The target is an AMIN-like domain-containing protein from Corynebacterium.

Target sequence: MEPAKGSELRVIEARIGQHHGFDRLVIELSGHGRPGWTLKTTKQPFADGSGFPVEYSGKTALVVALHYISMPQRLRDGSFYDPPLRGNANGNAIQSVKDQGAFEAVHQYVLGLRDENPRYKINYLQSPPRVVIDVEKS

Starting binder: GVKFPGDDFPILVDMYDENNNFIESYALRSESHFKRLLEEYDDGKYKAVFKDKKGDVLETKEVEVNN

Predicted complex (target, then binder):
């Protein structure tokens, strides 16, 4: 998905739910516009910033990269706002979630998935902007 | 409209499907916040357990989603 030009969006939280037939990750944004995204499965995910491997639970990882995400708010101590992850990734399909943060206008999440060949989808809602990722339970 | 069970936010909500399987918990900042949460849900019947910030149950309601 291509982002909208002039977007100014930040991740403010993420949350995990266990729905009938799938596990869901919702990433809530604040600001205006529309993010871009890429989704990729891999057994060897790497953090965009550090380049180091990202550990995950399960048989494969789903790398979720949100594009044109502004740097998080800088706090007084020089650190950046760290959006919370709410809920537990102890579900059937999603076994771990790692928030790798923003690097060069990309905010990366790494989801550990139980299935080696997972079925998943991504949707987008507005008001407020939310990226919704569903991973089917096998 | 459905009367919200209070105005001492955050109000916590535990969501269950119609078979009483737990879906998620969330901290609501307003009644409109709950409406926006339900926009994410598939059509169907759900149970919402509203709690105060201490975690004590305020009200349990059946909620039907028709998006």
């Amino acid at each position: 998905m291509e982002p909208a030009k002039g977007s100014e969006l930040r991740v403010i939280e993420a949350r995990i739910g266990q729905h009938h037939g799938f596990d869901r990750l919702v990433i809530e944004l604040s600001g205006h516009g529309r993010p871009g995204w890429t989704l990729k499965t891999t057994k060897q995910p790497f953090a965009d910033g550090s380049g180091f491997p990202v550990e995950y639970s399960g048989k494969t990882a789903l790398v979720v990269a949100l594009h044109y995400i502004s740097m998080p708010q800088r706090l007084r101590d020089g650190s950046f706002y760290d959006p919370p992850l709410r809920g537990n990734a102890n579900g059937n399909a999603i076994q771990s979630v790692k928030d790798q943060g923003a690097f060069e206008a990309v905010h990366q999440y790494v989801l550990g998935l139980r299935d080696e060949n997972p079925r998943y989808k991504i949707n987008y809602l507005q008001s407020p902007p939310r990226v919704v990722i569903d991973v089917e339970k096998s | 409209g459905v009367k919200f069970p209070g105005d001492d936010f955050p109000i916590l909500v535990d969501m269950y499907d119609e078979n009483n399987n737990f879906i998620e918990s969330y901290a609501l900042r307003s009644e409109s916040h709950f409406k926006r949460l339900l926009e994410e849900y598939d059509d169907g019947k759900y149970k919402a357990v509203f709690k105060d910030k201490k975690g004590d149950v305020l009200e349990t309601k059946e909620v039907e989603v028709n998006n």

All structures and binding outcomes here are computed, not measured.

## Candidate 1

Give me a call on E24->P in the binder: keep, cut, or indifferent?

Result: Cut; predicted binding worsens sharply. E24, on the binder's second strand, only grazes target R15, I16, G17 and H19, yet with proline no reliable binding pose emerges. Proline may distort the strand where neighbouring I23 makes a backbone hydrogen bond with target Q18. The starting binder remains the current lead.

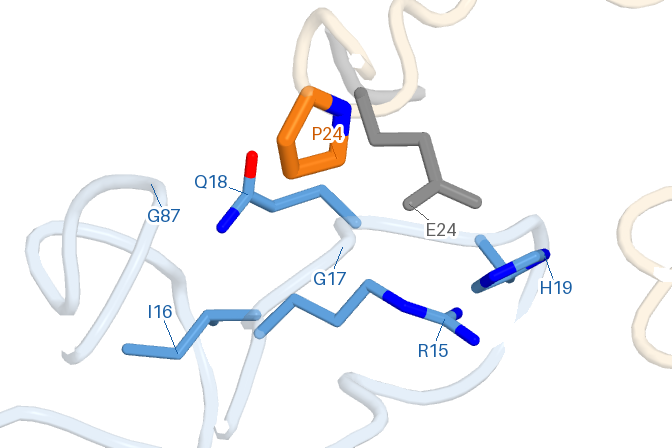
E24->P overlaid on the earlier pose, with the old side chain gray, the new one orange and target residues, including R15 to H19, blue. The close-ups each come from a single predicted structure, whose polar contacts are dashed; a bond that most other predictions lack is treated as absent in the text.

## Candidate 2

Does F22->N with E24->Y leave binding intact?

Result: No, it badly impairs predicted binding. Binder loop residue F22 only brushes target Q18, and E24's contacts are also light, but the variant has no dependable placement. Such faint contacts do not explain the loss.

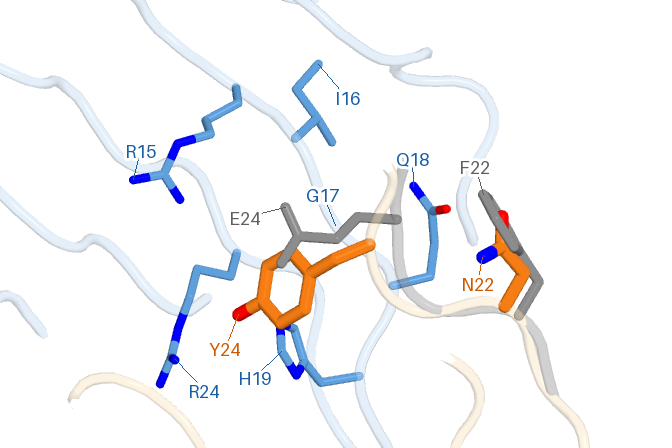
F22->N and E24->Y overlaid on the earlier pose, beside target R15 to H19 and R24.

## Candidate 3

Would I23->H with Y26->R help or hurt the interaction with the target?

Result: Hurt, severely, by prediction. Binder I23 pairs backbones with target Q18 and rests against H19, while binder Y26 hydrogen-bonds to target E13 and lies against E13, R15 and R86. The variant fails to dock convincingly. Those target arginines may repel the new one, though histidine could also be responsible.

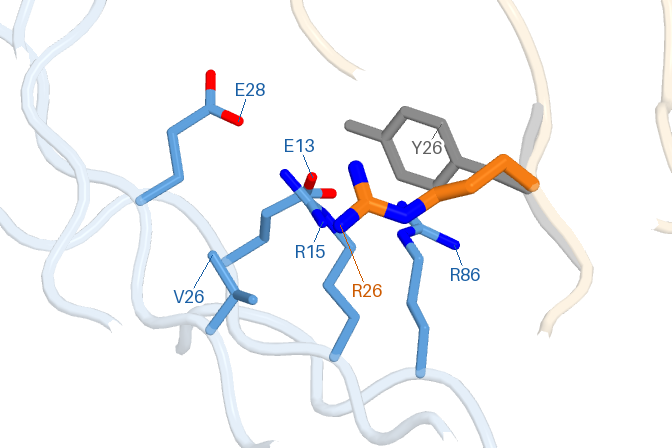
Y26->R overlaid on the earlier pose, near target E13, R15 and R86.

## Candidate 4

Assuming the Y26->A variant were built, would it beat the current lead at binding the target?

Result: Most likely, yes, by a wide predicted margin. Alanine gives up the tyrosine's hydrogen bond and packing, and merely grazes target R15. However, salt bridges appear from binder E24 to target R15 and from binder R29 to target E28. The bulky ring may have obstructed a better fit. This becomes the current lead.

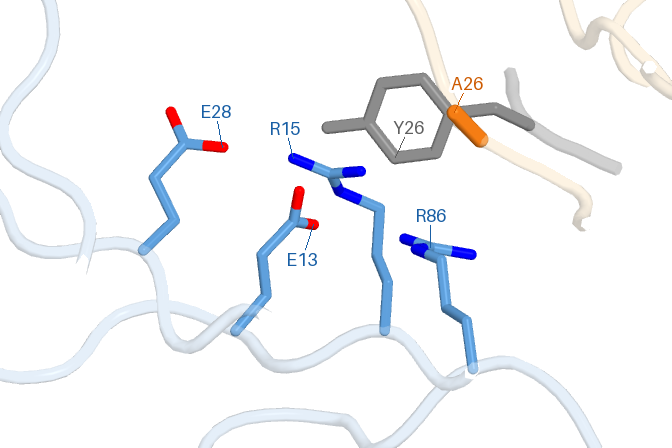
Y26->A beside target E13, R15, E28 and R86.

## Candidate 5

What is the call on E24->D with D42->R: keep, cut, or indifferent?

Result: Cut; modelled binding is far worse. In the lead, E24 pairs with target R15 and loop residue D42 skims target F22; the variant has no trustworthy pose. Aspartate may be too short for the salt bridge, or added positive charge may suit this arginine-rich surface poorly.

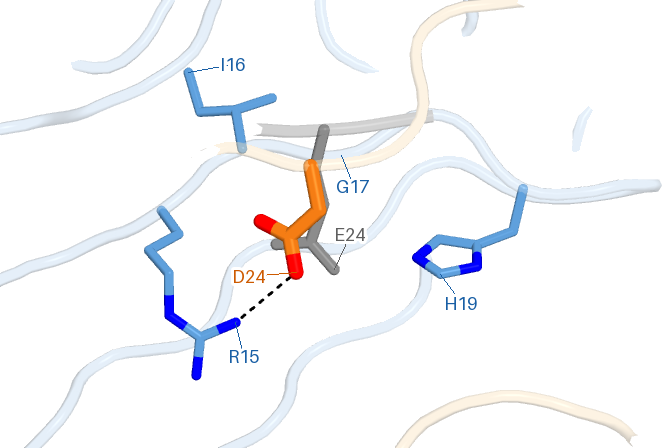
E24->D beside target R15, I16, G17 and H19.

## Candidate 6

Does I23->L with D42->E leave binding intact?

Result: No, it impairs predicted binding. L23 retains the backbone bond to target Q18 and the packing against H19, while E42 loses the faint touch on target F22. Binder R29 gains a salt bridge to target E13. These contacts offer no clear reason for the decline.

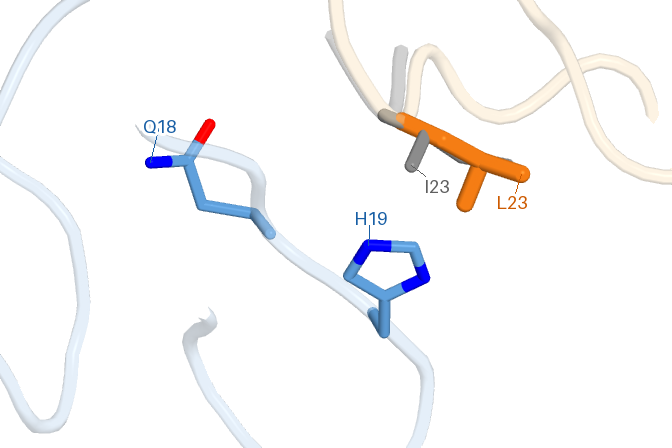
I23->L beside target Q18 and H19.

## Candidate 7

Would I23->L alone help or hurt the interaction?

Result: Hurt, the prediction says. The backbone bond to target Q18 survives and binder R29 again gains target E13, but packing against target H19 disappears. Candidate 6 keeps that packing and also falls short, so a likelier explanation is that isoleucine, branched near the backbone, better suits a strand.

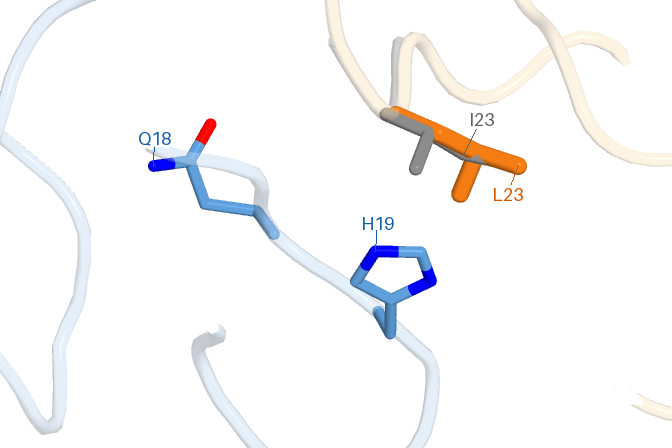
I23->L with target Q18 and H19.

## Candidate 8

If a variant with F22->Q and E40->F were built, would it outbind the current lead?

Result: Probably not; it is predicted to fall far short. Binder F22 hardly meets target Q18, but E40, on the first helix, forms salt bridges with target R15 and R130 and a backbone hydrogen bond to target R24. The variant's placement is uncertain. Losing the acid is the plausible cause, though it is not tested alone.

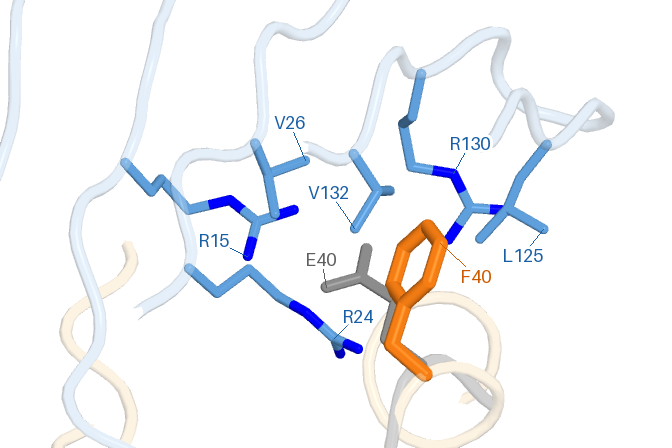
E40->F overlaid on the earlier pose, near target R15, R24 and R130.

## Candidate 9

Give me a call on M15->I: keep, cut, or indifferent?

Result: Cut; computed binding drops steeply. M15, on the binder's first strand, has no lasting target contact, yet isoleucine leaves no credible complex. The contacts do not explain this; the binder's own fold may be affected.

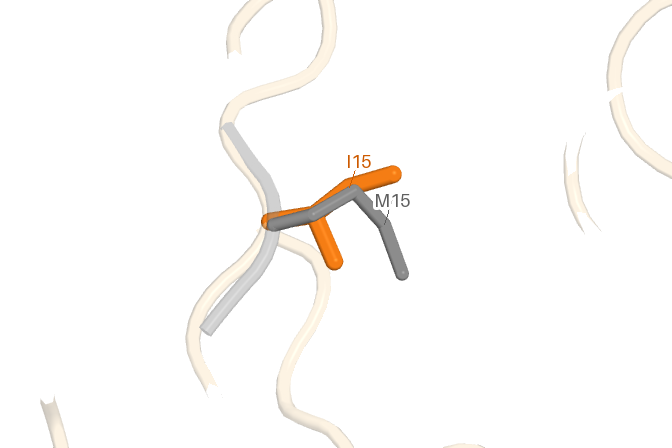
M15->I, with no target residue near enough to draw.

## Candidate 10

Does L12->D with R36->H leave binding intact?

Result: Yes, and predicted binding improves. On the first strand, L12 has no stable target contact, whereas D12 forms a salt bridge with target R86. On the helix, H36 keeps the backbone bond to target R130 and trades packing against P128 for packing against S127 and a hydrogen bond to its backbone. Both substitutions make the binder less positive, which may suit the target's arginines. Both enter the current lead.

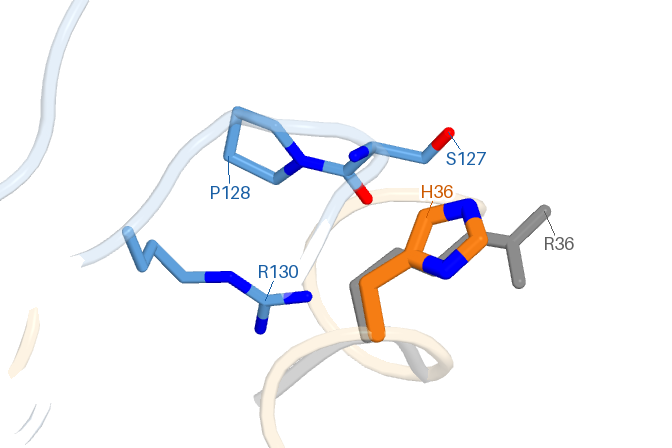
R36->H beside target S127, P128 and R130.

## Candidate 11

Would E24->R with R29->N help or hurt the interaction?

Result: Hurt, and the predicted loss is large. The lead's E24 and R29 form salt bridges with target R15 and E28, respectively. With one charge reversed and the other removed, no reliable pose remains, plausibly because these pairings help position the binder.

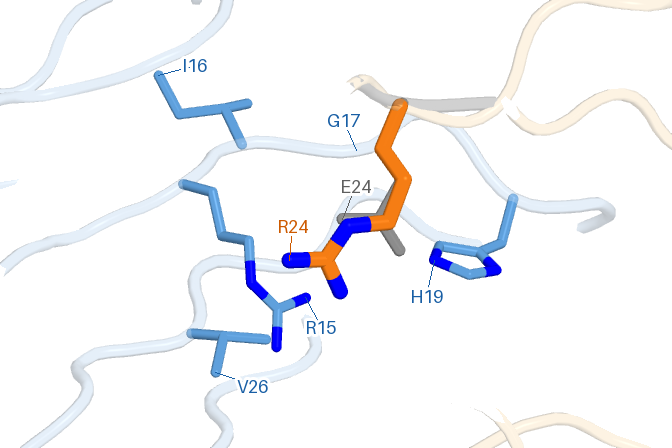
E24->R overlaid on the earlier pose, near target R15, H19 and V26.

## Candidate 12

Assuming a variant with D12->Q and A27->D were built, would it beat the current lead?

Result: Probably not; its predicted binding falls short. Q12 only brushes target R86, and the salt bridge passes to binder D27, where alanine had little contact. Binder H36 also gains packing against target P128. The acid's location may matter more than simply having the bridge.

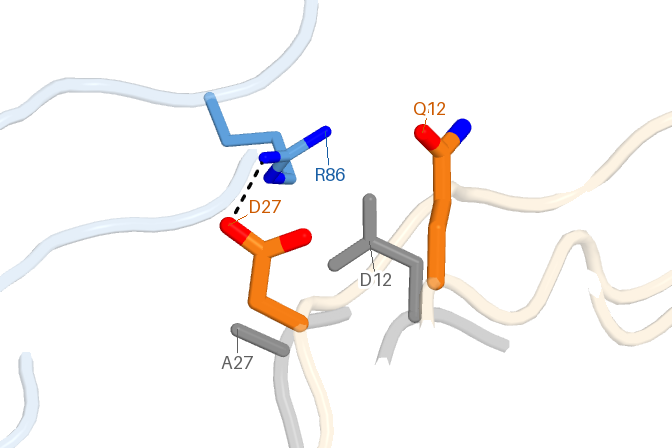
D12->Q and A27->D beside target R86.

## Candidate 13

What is the call on H36->L with L37->D: keep, cut, or indifferent?

Result: Cut; expected binding is much poorer. The lead's H36 hydrogen-bonds with target S127 and R130, while its L37 lightly touches target R15 and R130. Despite placing an acid near those arginines, the variant finds no convincing pose. L37 may be needed to pack the binder's helix, but the two effects cannot be separated.

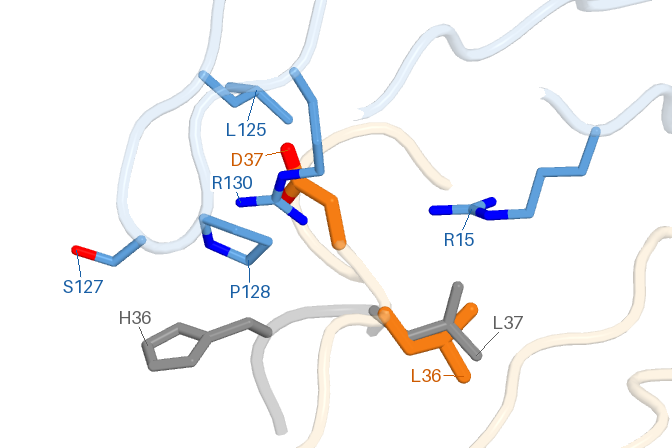
H36->L and L37->D overlaid on the earlier pose, near target R15, S127 and R130.

## Candidate 14

Does A27->E with Y41->N leave binding intact?

Result: No, it greatly impairs modelled binding. Binder A27 grazes target R86, and binder loop residue Y41 leans on target H19; the variant cannot be placed with confidence. Lost aromatic packing, a poorly tolerated acid at 27, or both could be responsible.

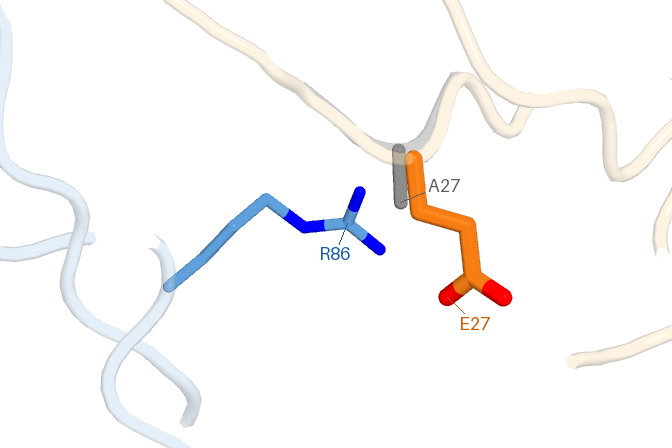
A27->E overlaid on the earlier pose, beside target R86.

## Candidate 15

Would S25->N with H36->A help or hurt the interaction?

Result: Help, by prediction. On the second strand, N25 hydrogen-bonds to target R86, as serine does. A36 loses the contacts with target S127 but keeps the backbone bond to R130, and binder H33 gains a hydrogen bond to target E28. A smaller side chain may let the helix settle differently, though neither substitution is isolated. Both join the current lead.

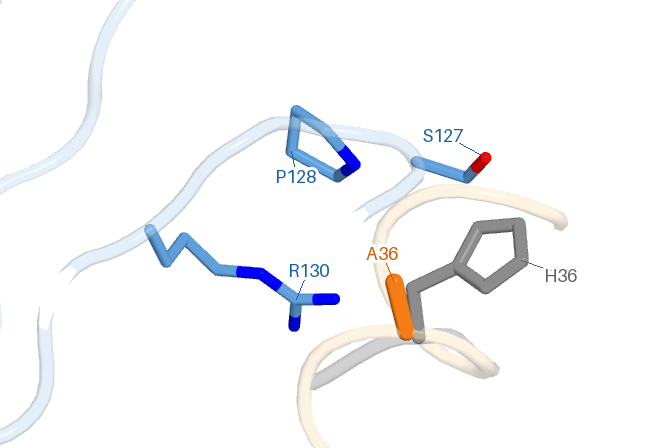
H36->A beside target S127, P128 and R130.

## Candidate 16

If a variant with D12->L and A27->E were built, would it outbind the current lead?

Result: Probably not; it is predicted to trail far behind. The pair removes D12's salt bridge to target R86 and replaces A27, which skims that arginine, leaving no dependable pose. Earlier leads dock with L12, so suspicion falls partly on the acid at 27.

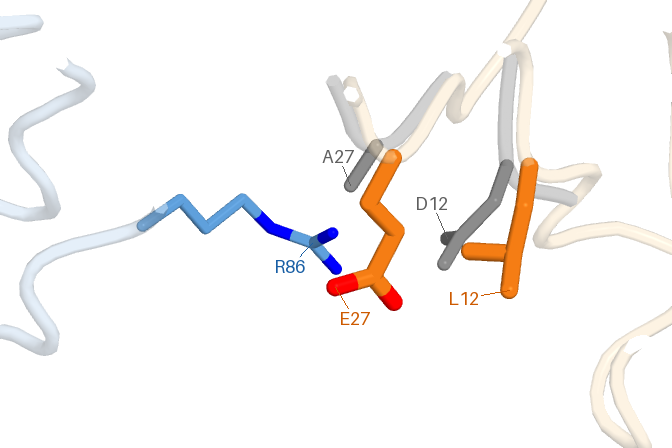
D12->L and A27->E overlaid on the earlier pose, beside target R86.

## Which design comes out best?

Candidate 15, carrying L12->D, S25->N, Y26->A and R36->A, is predicted to bind far better than the start, with a confidently modelled interface.

Final binder: GVKFPGDDFPIDVDMYDENNNFIENAALRSESHFKALLEEYDDGKYKAVFKDKKGDVLETKEVEVNN

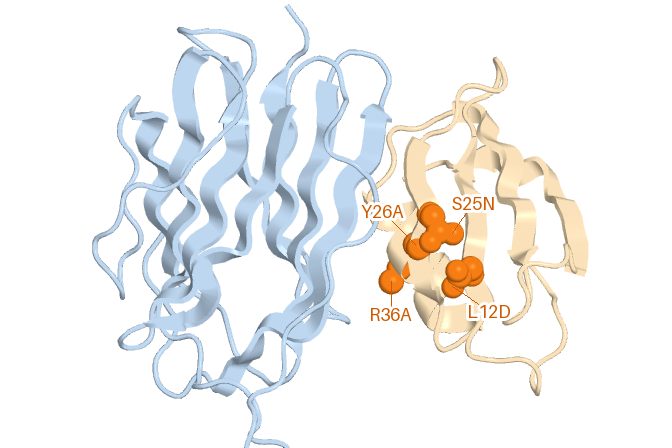
The final complex, with the target pale blue, the binder pale orange and side chains that differ from the start as orange spheres.

## What does this target want from a binder?

The predictions favor acids facing the target's arginines: binder D12 at R86, E24 at R15, and E40 at both R15 and R130. Target E28 takes a positive partner in binder R29 and a hydrogen bond from H33, which also packs against target P128.

They also favor isoleucine at binder 23, pairing backbones with target Q18 and joining the binder's aromatic Y41 against target H19. A polar residue at 25 reaches target R86. Alanine suits 26, the only gain traced to a single substitution, and suffices at 36, where the backbone supplies the bond to target R130.

The predictions disfavor proline at binder 24, leucine at 23, isoleucine at 15 and a bulky residue at 26. On the less certain evidence of paired substitutions, they also argue against acids at 27 or 37 and against disturbing the established salt bridges.